The nanobody covered a largely apolar, methionine-rich surface of the nascent polypeptide-associated complex protein, formed by its N-terminal segment, the following helix and a group of neighboring strands. All structures and outcomes here were computed rather than measured, each effect being inferred by comparing predicted interfaces.

Target sequence: MRINPKQLEKMARQLGMQMEHIDAEEVIIKTQTKRIVITNPSVEKMNIMGHETYQVTGDVSEEPVESFSEDDIELVVEQTGVSPDEARRVLEETKDIAEAIMKLKKQ

Starting nanobody: QVQLQESGGGLVQAGGSLRLSCAASGTLYLVLIMGWYRQAPGKERELVAGISLVGATKYADSVKGRFTISRDNAKNTVYLQMNSLKPEDTAVYYCAVLDFNPFSEEKLAFYWGQGTQVTVSS

Predicted complex (target, then binder):
């Protein structure tokens, strides 16, 4: 049975459902070990009988958790004068920006 | 196409019980809510009960404590256990499905069954 859009919204509300489109550029799910990145997403926020939920579709990829951003690497380069590759290497070794900078300055 | 097949209606004496079921089949994506509406002669169709995909329920005040809704997600089937039936429960009972299609512009689709008659005699 077909229902026009206004009737559909009324019937959905009677069943305890409300929906809102979210115009998003991407969705990122961060875990301790990886990032799940969803591009070109379609995001619908739903309240279903008092439960709030998000329905997400899109192009899914997974990335390892980066300990440091490109901005972090640039900071080490600016403070020490080393190459970006060397800054990245030492940052991954120390796991700490301040420690990496101090280590590179002692050299 | 979506098909809703209701069963379990009939004639029962006041105080008795009936169990309605409705199997949904066809092109369905994410069945957010399954439920039951009813329509008595000369009255508007009204919500009886609904159940979400995660098991949250909603009941009309007139049936709370007497009716229990449940669903089997693997079979896309909804059930309504009707106990302590009263003559005022006499109506055509309609299965209802709210489906979410993330790939359509409208996103939501609502379907009714053809209905099953429940008659409660005194």
């Amino acid at each position: 049975m077909r229902i026009n859009p206004k009737q559909l919204e009324k019937m959905a509300r009677q069943l305890g459902m409300q929906m809102e489109h979210i115009d998003a550029e991407e969705v990122i799910i961060k875990t301790q070990t990886k990032r799940i990145v969803i591009t070109n997403p379609s995001v619908e926020k739903m309240n279903i009988m008092g439960h709030e939920t998000y329905q997400v579709t899109g192009d899914v990829s997974e990335e390892p958790v980066e300990s440091f951003s490109e901005d972090d690497i640039e900071l080490v380069v600016e403070q020490t004068g080393v190459s970006p590759d060397e800054a990245r290497r030492v940052l991954e070794e120390t796991k700490d920006i301040a420690e990496a900078i101090m280590k590179l300055k002692k050299q | 196409q979506v098909q809703l097949q209701e069963s379990g209606g009939g004639l029962v004496q006041a105080g008795g019980s009936l169990r309605l079921s409705c199997a949904a089949s066809g092109t369905l994506y994410l069945v957010l809510i399954m439920g039951w509406y009813r329509q008595a002669p000369g009255k508007e169709r009204e919500l009886v009960a609904g159940i979400s995909l995660v098991g949250a329920t909603k009941y009309a005040d007139s049936v709370k404590g007497r009716f229990t809704i449940s669903r089997d997600n693997a079979k896309n089937t909804v059930y309504l256990q009707m106990n302590s039936l009263k003559p005022e429960d006499t109506a055509v009972y309609y299965c209802a499905v709210l489906d979410f299609n993330p790939f359509s512009e409208e996103k939501l689709a609502f379907y009714w069954g053809q209905g099953t008659q429940v008659t409660v005699s005194s």

Residues are numbered sequentially along each chain, not by an antibody scheme. In the starting model, the binder's CDR1 and CDR2 lay around target Ile48 and Met49, framework side chains met the helix, and CDR3 reached across both helix and strands. Every change was made in the binder, starting from the best design up to that point, called the working design.

## Round 1: position 98

The CDR3 change p.Leu98His was disfavored by the calculation. Histidine kept the leucine's contacts with target Ala12 and Met17 and added Met11, but binder Tyr37 lost its hydrogen bond to target Gln14, and binder Leu108 left target Leu8. A polar ring may have fitted poorly among these apolar side chains.

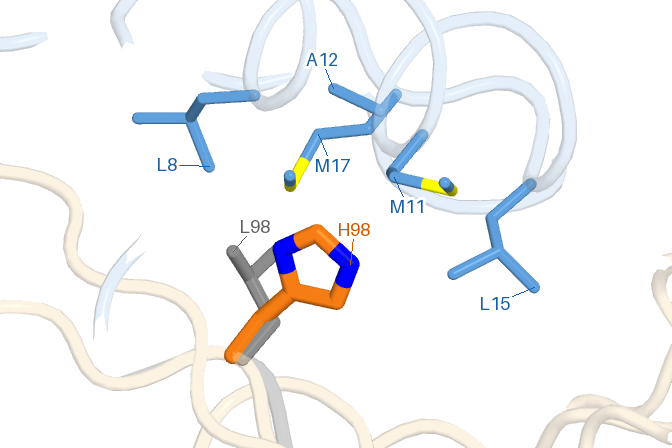
The p.Leu98His change near target Met11, Ala12 and Met17, with the old side chain gray, the new one orange and target residues blue. Throughout, dashed lines are the polar contacts of just the one model drawn; the description keeps to bonds found in a majority of the models.

## Round 2: position 57

The calculation was indifferent to p.Thr57Val in CDR2, and the change was not kept. Both side chains only grazed target Met49, so swapping a hydroxyl for a methyl group probably had little to act on.

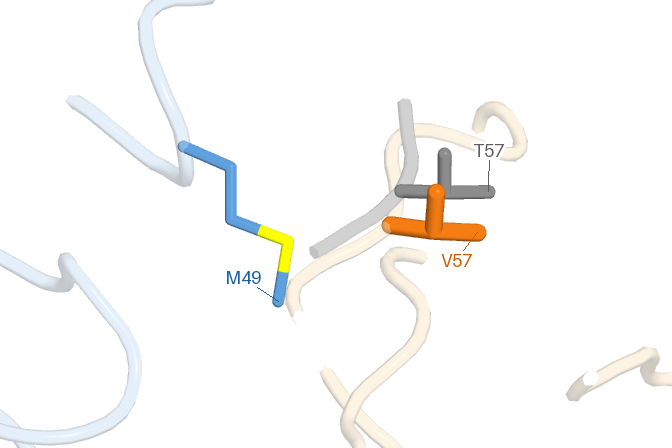
The p.Thr57Val change beside target Met49.

## Round 3: position 107

In CDR3, p.Lys107Pro was disfavored. Lysine had rested against target Met19 and Glu44, whereas proline merely brushed Met19. The change removed a long side chain and a positive charge near an acidic residue, and it restricted the loop backbone. Any of these could have contributed.

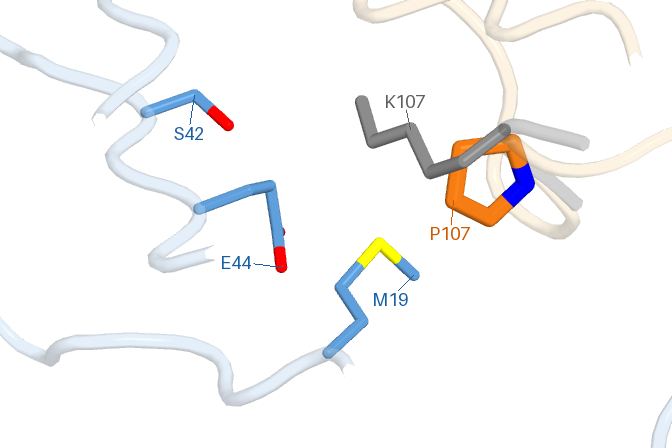
The p.Lys107Pro change with target Met19, Ser42 and Glu44.

## Round 4: position 108

The calculation disfavored p.Leu108Glu, also in CDR3. Leucine had bridged target Leu8 on the helix and Met17 and Met19 on a strand, and glutamate no longer reached Met17. A carboxylate is costly to remove from water, and this hydrophobic site appeared to offer it no compensating partner.

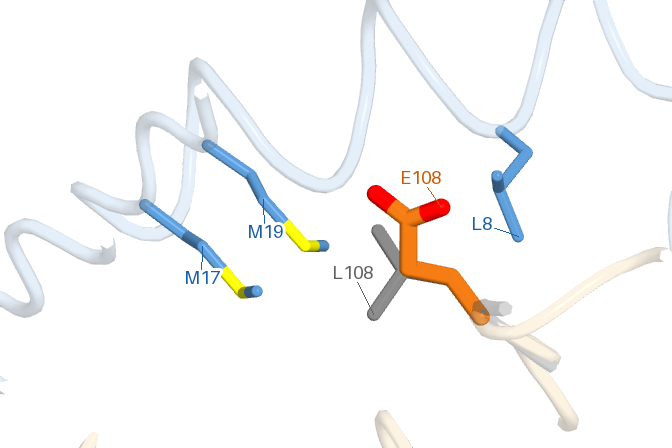
The p.Leu108Glu change among target Leu8, Met17 and Met19.

## Round 5: positions 50 and 52

Together, the CDR2 changes p.Gly50Leu + p.Ser52Ala were disfavored. Leucine pressed against target Leu15 and Met49, which glycine had scarcely reached, while alanine stayed as marginal to target Ile48 and Met49 as serine had been. Binder Tyr37 and Phe110 both lost Leu15, so the added bulk may have displaced existing packing, although neither change was tested alone.

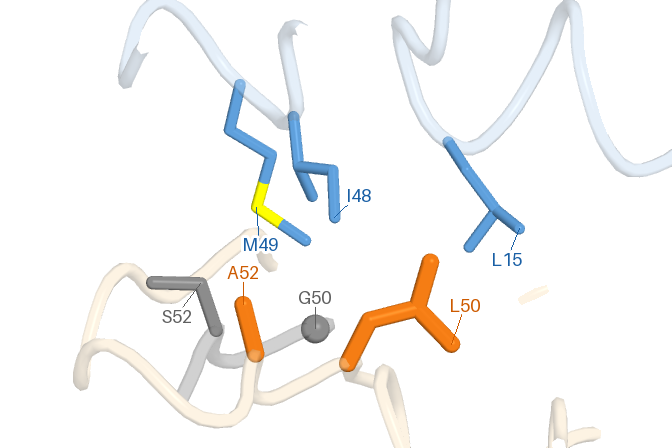
The p.Gly50Leu + p.Ser52Ala changes near target Leu15, Ile48 and Met49.

## Round 6: positions 58 and 107

The pair p.Lys58Val + p.Lys107Tyr was disfavored by the calculation. In CDR2, valine kept the contact with target Met49 but could not reproduce the lysine's hydrogen bond to the backbone of target Gln14. Tyrosine retained target Met19 and Glu44 and formed a hydrogen bond to Ser42. The lost bond or the lost charge near Glu44 may have outweighed that gain, but the effects could not be separated.

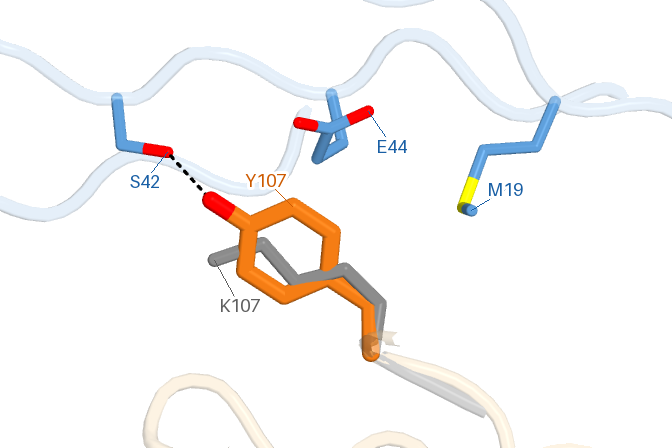
The p.Lys107Tyr change with target Met19, Ser42 and Glu44.

## Round 7: position 108

With p.Leu108Phe, the calculation favored the working design over the variant. Phenylalanine preserved the contacts with target Leu8, Met17 and Met19 and extended to Met46. However, binder Phe100 and Lys107 both came away from Met19, suggesting that the ring gained ground at its neighbors' expense.

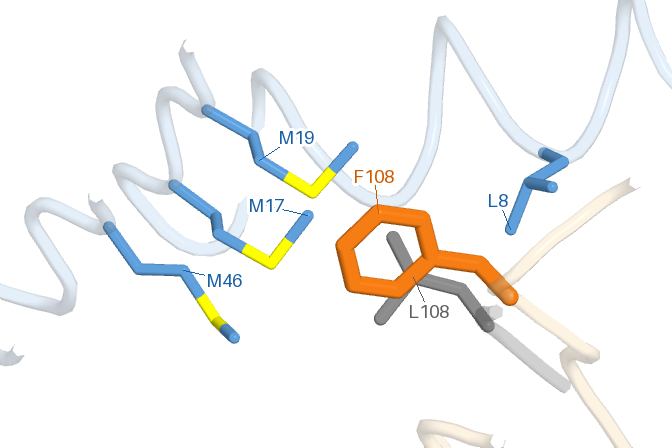
The p.Leu108Phe change among target Leu8, Met17, Met19 and Met46.

## Round 8: position 33

The CDR1 change p.Ile33His was strongly disfavored. Isoleucine had joined target Leu15, Met17, Ile48 and Met49, and histidine retained only Leu15. The hydrogen bond from binder Tyr37 to target Gln14 also disappeared. A flat, polar ring was probably a poor substitute for a branched aliphatic group where the target's helix and strands came together.

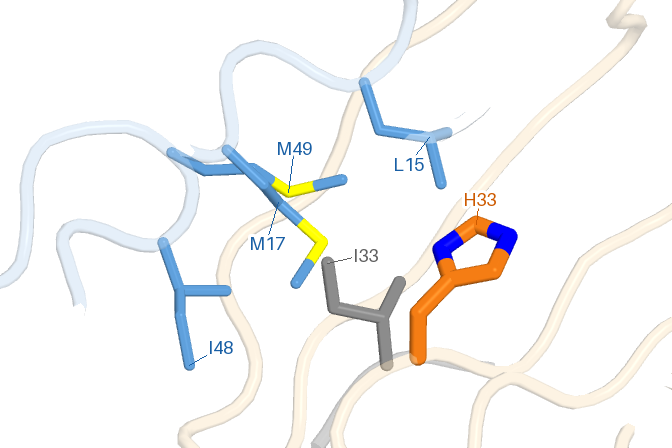
The p.Ile33His change among target Leu15, Met17, Ile48 and Met49.

## Round 9: position 108

The change p.Leu108Trp was disfavored. Tryptophan touched target Met17, Met19 and Met46 but gave up Leu8, breaking this position's link to the helix. Since leucine had been favored over a charged residue and both aromatic ones, the site seemed to select for size and shape as well as hydrophobicity.

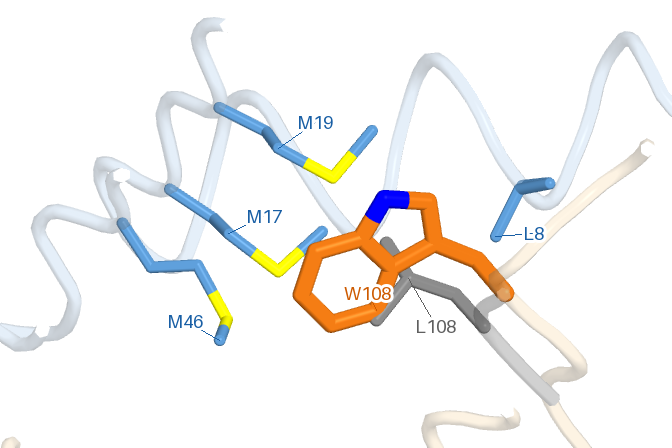
The p.Leu108Trp change with target Leu8, Met17, Met19 and Met46.

## Round 10: positions 32 and 51

The calculation went against p.Leu32Phe + p.Ile51Trp. In CDR1, phenylalanine added target Met17 and Gln55 to the leucine's partners, Met46 and Ile48. In CDR2, tryptophan remained as peripheral to target Met49 as isoleucine had been. Nearby CDR2 residues gained contacts, but binder Tyr37 lost its hydrogen bond to target Gln14. Either enlargement could have shifted the fit.

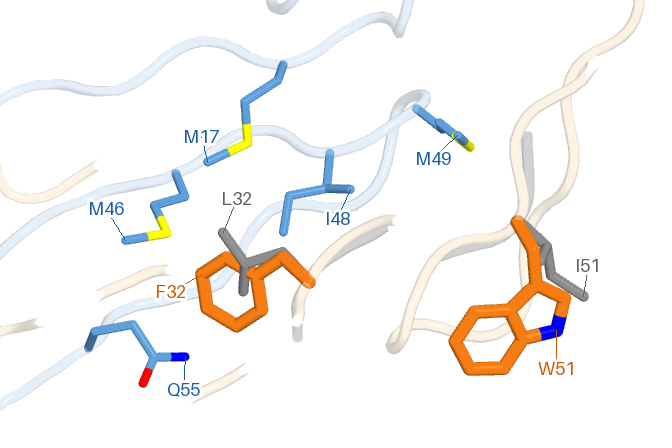
The p.Leu32Phe + p.Ile51Trp changes near target Met17, Met46, Ile48, Met49 and Gln55.

## Round 11: position 51

The change p.Ile51Val was neither favored nor disfavored, and isoleucine was retained. Both residues lay at the fringe of target Met49, and no contact was lost elsewhere. Trimming a carbon from a side chain so little involved was apparently harmless.

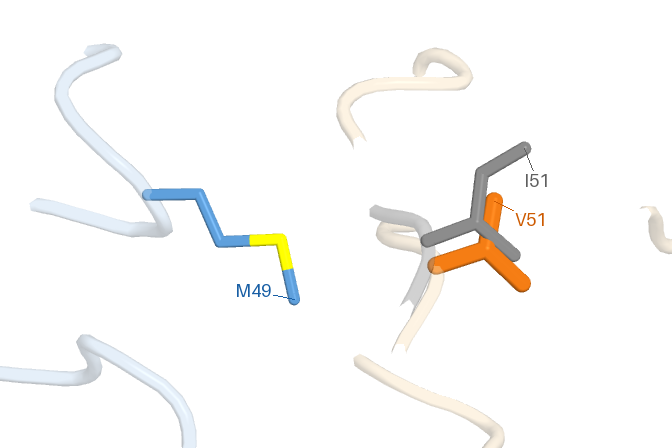
The p.Ile51Val change beside target Met49.

## Round 12: position 98

The calculation disfavored p.Leu98Tyr. Tyrosine added target Leu8, Met11 and Leu15 to the leucine's contacts and formed hydrogen bonds to the backbone of Met11 and Ala12. As with histidine, though, binder Tyr37 lost its bond to target Gln14, and binder Leu108 left target Leu8. A ring with a polar group here may have disturbed more than it supplied.

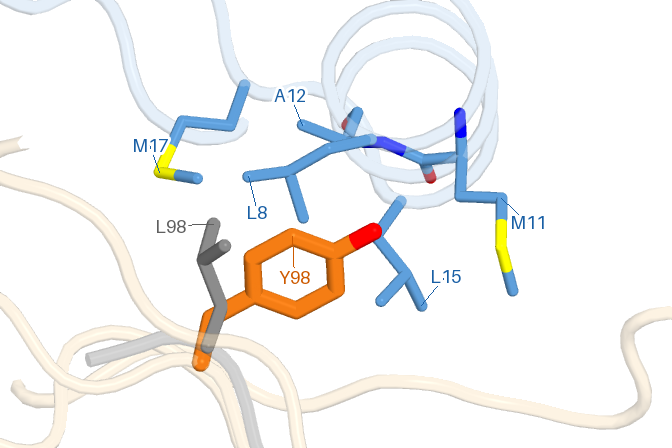
The p.Leu98Tyr change among target Leu8, Met11, Ala12, Leu15 and Met17.

## Round 13: position 110

The CDR3 change p.Phe110Gly was favored by the calculation and entered the working design. Phenylalanine had lain against target Ile3, Leu8, Met11 and Leu15. Glycine gave up that packing and made a backbone-to-backbone hydrogen bond with Ile3, while binder Ala96 and Leu98 moved into contact with target Met11.

The same bond had appeared in several neutral or disfavored variants that retained phenylalanine, so it was unlikely to be the whole explanation. Removing the ring may have let the helix and CDR3 settle together more comfortably.

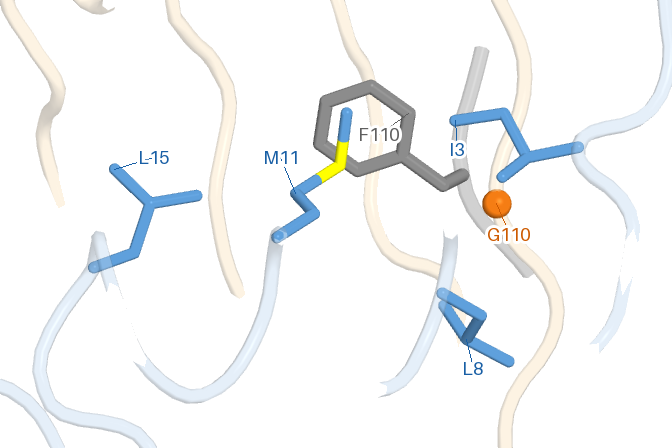
The p.Phe110Gly change with target Ile3, Leu8, Met11 and Leu15.

## Round 14: position 29

In CDR1, p.Tyr29Pro made no appreciable difference to the calculation and was not adopted. Neither residue touched the target consistently. Binder Leu98 exchanged target Met11 for Leu8, and binder Ala96 also left Met11, without evident consequence.

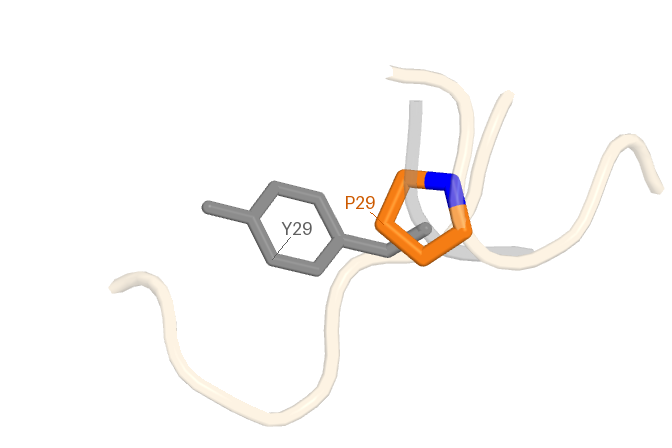
The p.Tyr29Pro change, with no target residue close enough to be drawn.

## Round 15: positions 56 and 98

The combination p.Ala56Trp + p.Leu98Tyr was disfavored. In CDR2, tryptophan extended the alanine's contact with target Met49 to Ile48 and His51, while binder Leu32 lost Ile48. Tyrosine met target Leu8 and Leu15 in place of Met11, and the bond from binder Tyr37 to target Gln14 was again absent. This resembled the earlier result for tyrosine alone, although the tryptophan's share remained unknown.

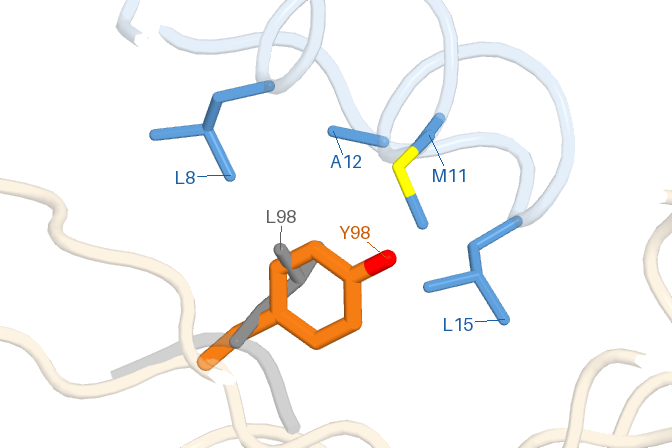
The p.Leu98Tyr change with target Leu8, Met11, Ala12 and Leu15.

## Round 16: positions 96 and 109

The calculation favored p.Ala96Tyr + p.Ala109Met, and both CDR3 changes joined p.Phe110Gly in the working design. Tyrosine kept the alanine's contact with target Met11 and reached Leu15, plausibly using space vacated by the binder's former Phe110. Methionine lay against target Arg2, which alanine had only skimmed.

Binder Trp112 also gained a hydrogen bond to target Gln7, while binder Lys58 lost its bond to the backbone of target Gln14. Better coverage of the helix and N-terminal segment could explain the result, but neither change could be credited separately.

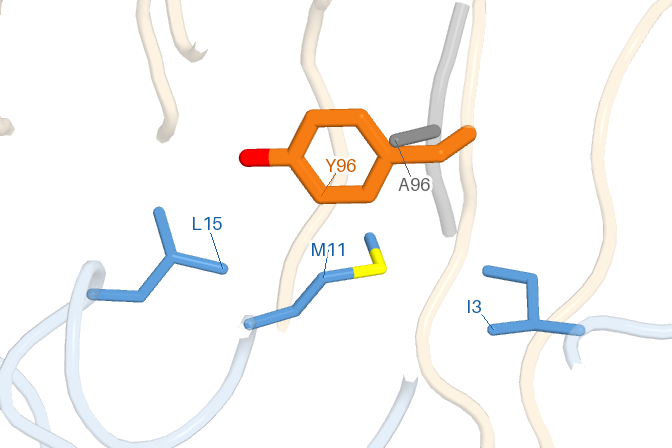
The p.Ala96Tyr change with target Ile3, Met11 and Leu15.

## Round 17: positions 50 and 103

The pair p.Gly50Phe + p.Phe103Leu was heavily disfavored. The new ring at position 50 contacted target Leu15 and Met49, but binder Ile33 lost target Met17 and Met49, and binder Leu32 lost Met17, which it had reached in the working design. In CDR3, leucine failed to maintain the phenylalanine's contact with target Thr57. Crowding at position 50 would be consistent with round 5, though the loss at position 103 may also have mattered.

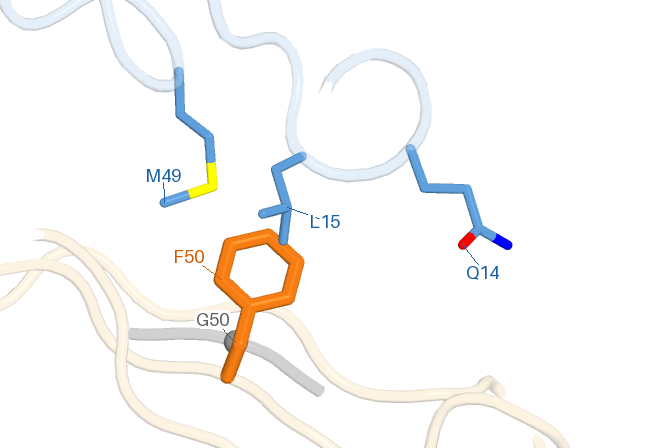
The p.Gly50Phe change near target Gln14, Leu15 and Met49.

## Round 18: position 32

Tested alone, p.Leu32Phe was disfavored by the calculation. Phenylalanine touched the same target residues as leucine, namely Met17, Met46 and Ile48. Elsewhere, binder Leu30 lost target Gln55, and binder Leu108 lost target Met19. The ring thus found no new partner and may have pushed neighboring side chains out of place.

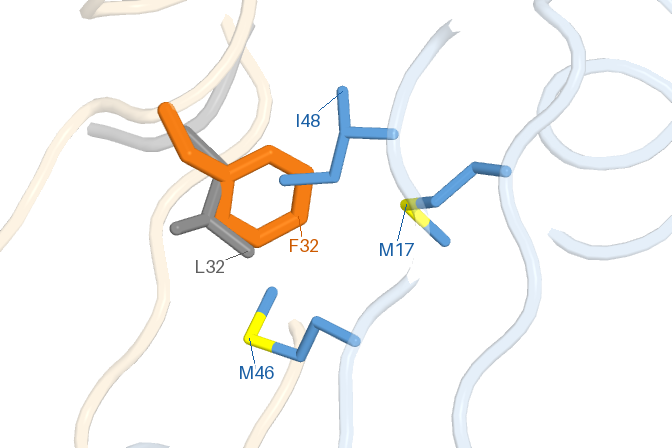
The p.Leu32Phe change among target Met17, Met46 and Ile48.

## Final design and the target's preferences

The best design overall carried p.Ala96Tyr + p.Ala109Met + p.Phe110Gly. The calculation favored it over the starting nanobody, and its interface was predicted with confidence, although actual binding remained unknown.

Final nanobody: QVQLQESGGGLVQAGGSLRLSCAASGTLYLVLIMGWYRQAPGKERELVAGISLVGATKYADSVKGRFTISRDNAKNTVYLQMNSLKPEDTAVYYCYVLDFNPFSEEKLMGYWGQGTQVTVSS

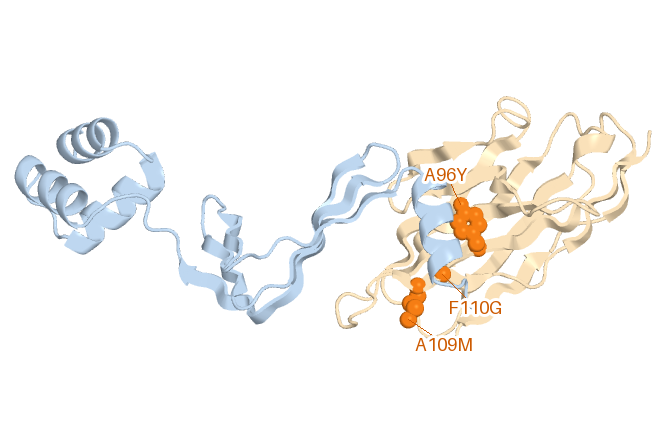
The final complex, with the target pale blue, the binder pale orange and the side chains that differ from the start shown as orange spheres.

The predictions favored medium-sized aliphatic side chains at the center of this interface. Binder Ile33 spanned target Leu15, Met17, Ile48 and Met49, with binder Leu32 beside it, while binder Leu98 and Leu108 met target Leu8 and the latter bridged to Met17 and Met19. Along the target's N-terminal segment and helix, the favored arrangement was glycine at binder position 110, its backbone bonded to target Ile3, together with the Tyr96 and Met109 pair.

Binder Lys107 was favored over proline, and binder Tyr37 retained a hydrogen bond to target Gln14 that several disfavored variants lacked. Binder Phe100 on the strands and Trp112 near the N terminus also made extensive contacts, but were never varied. Peripheral binder positions 29, 51 and 57 tolerated proline, valine and valine, respectively.

The predictions argued against histidine at binder position 33, charge at 108, and rings at 32, 98 or 108. They also suggested keeping position 50 small, though it was only changed in pairs. On this surface, a larger side chain often added contacts of its own yet was disfavored, apparently because its neighbors lost theirs.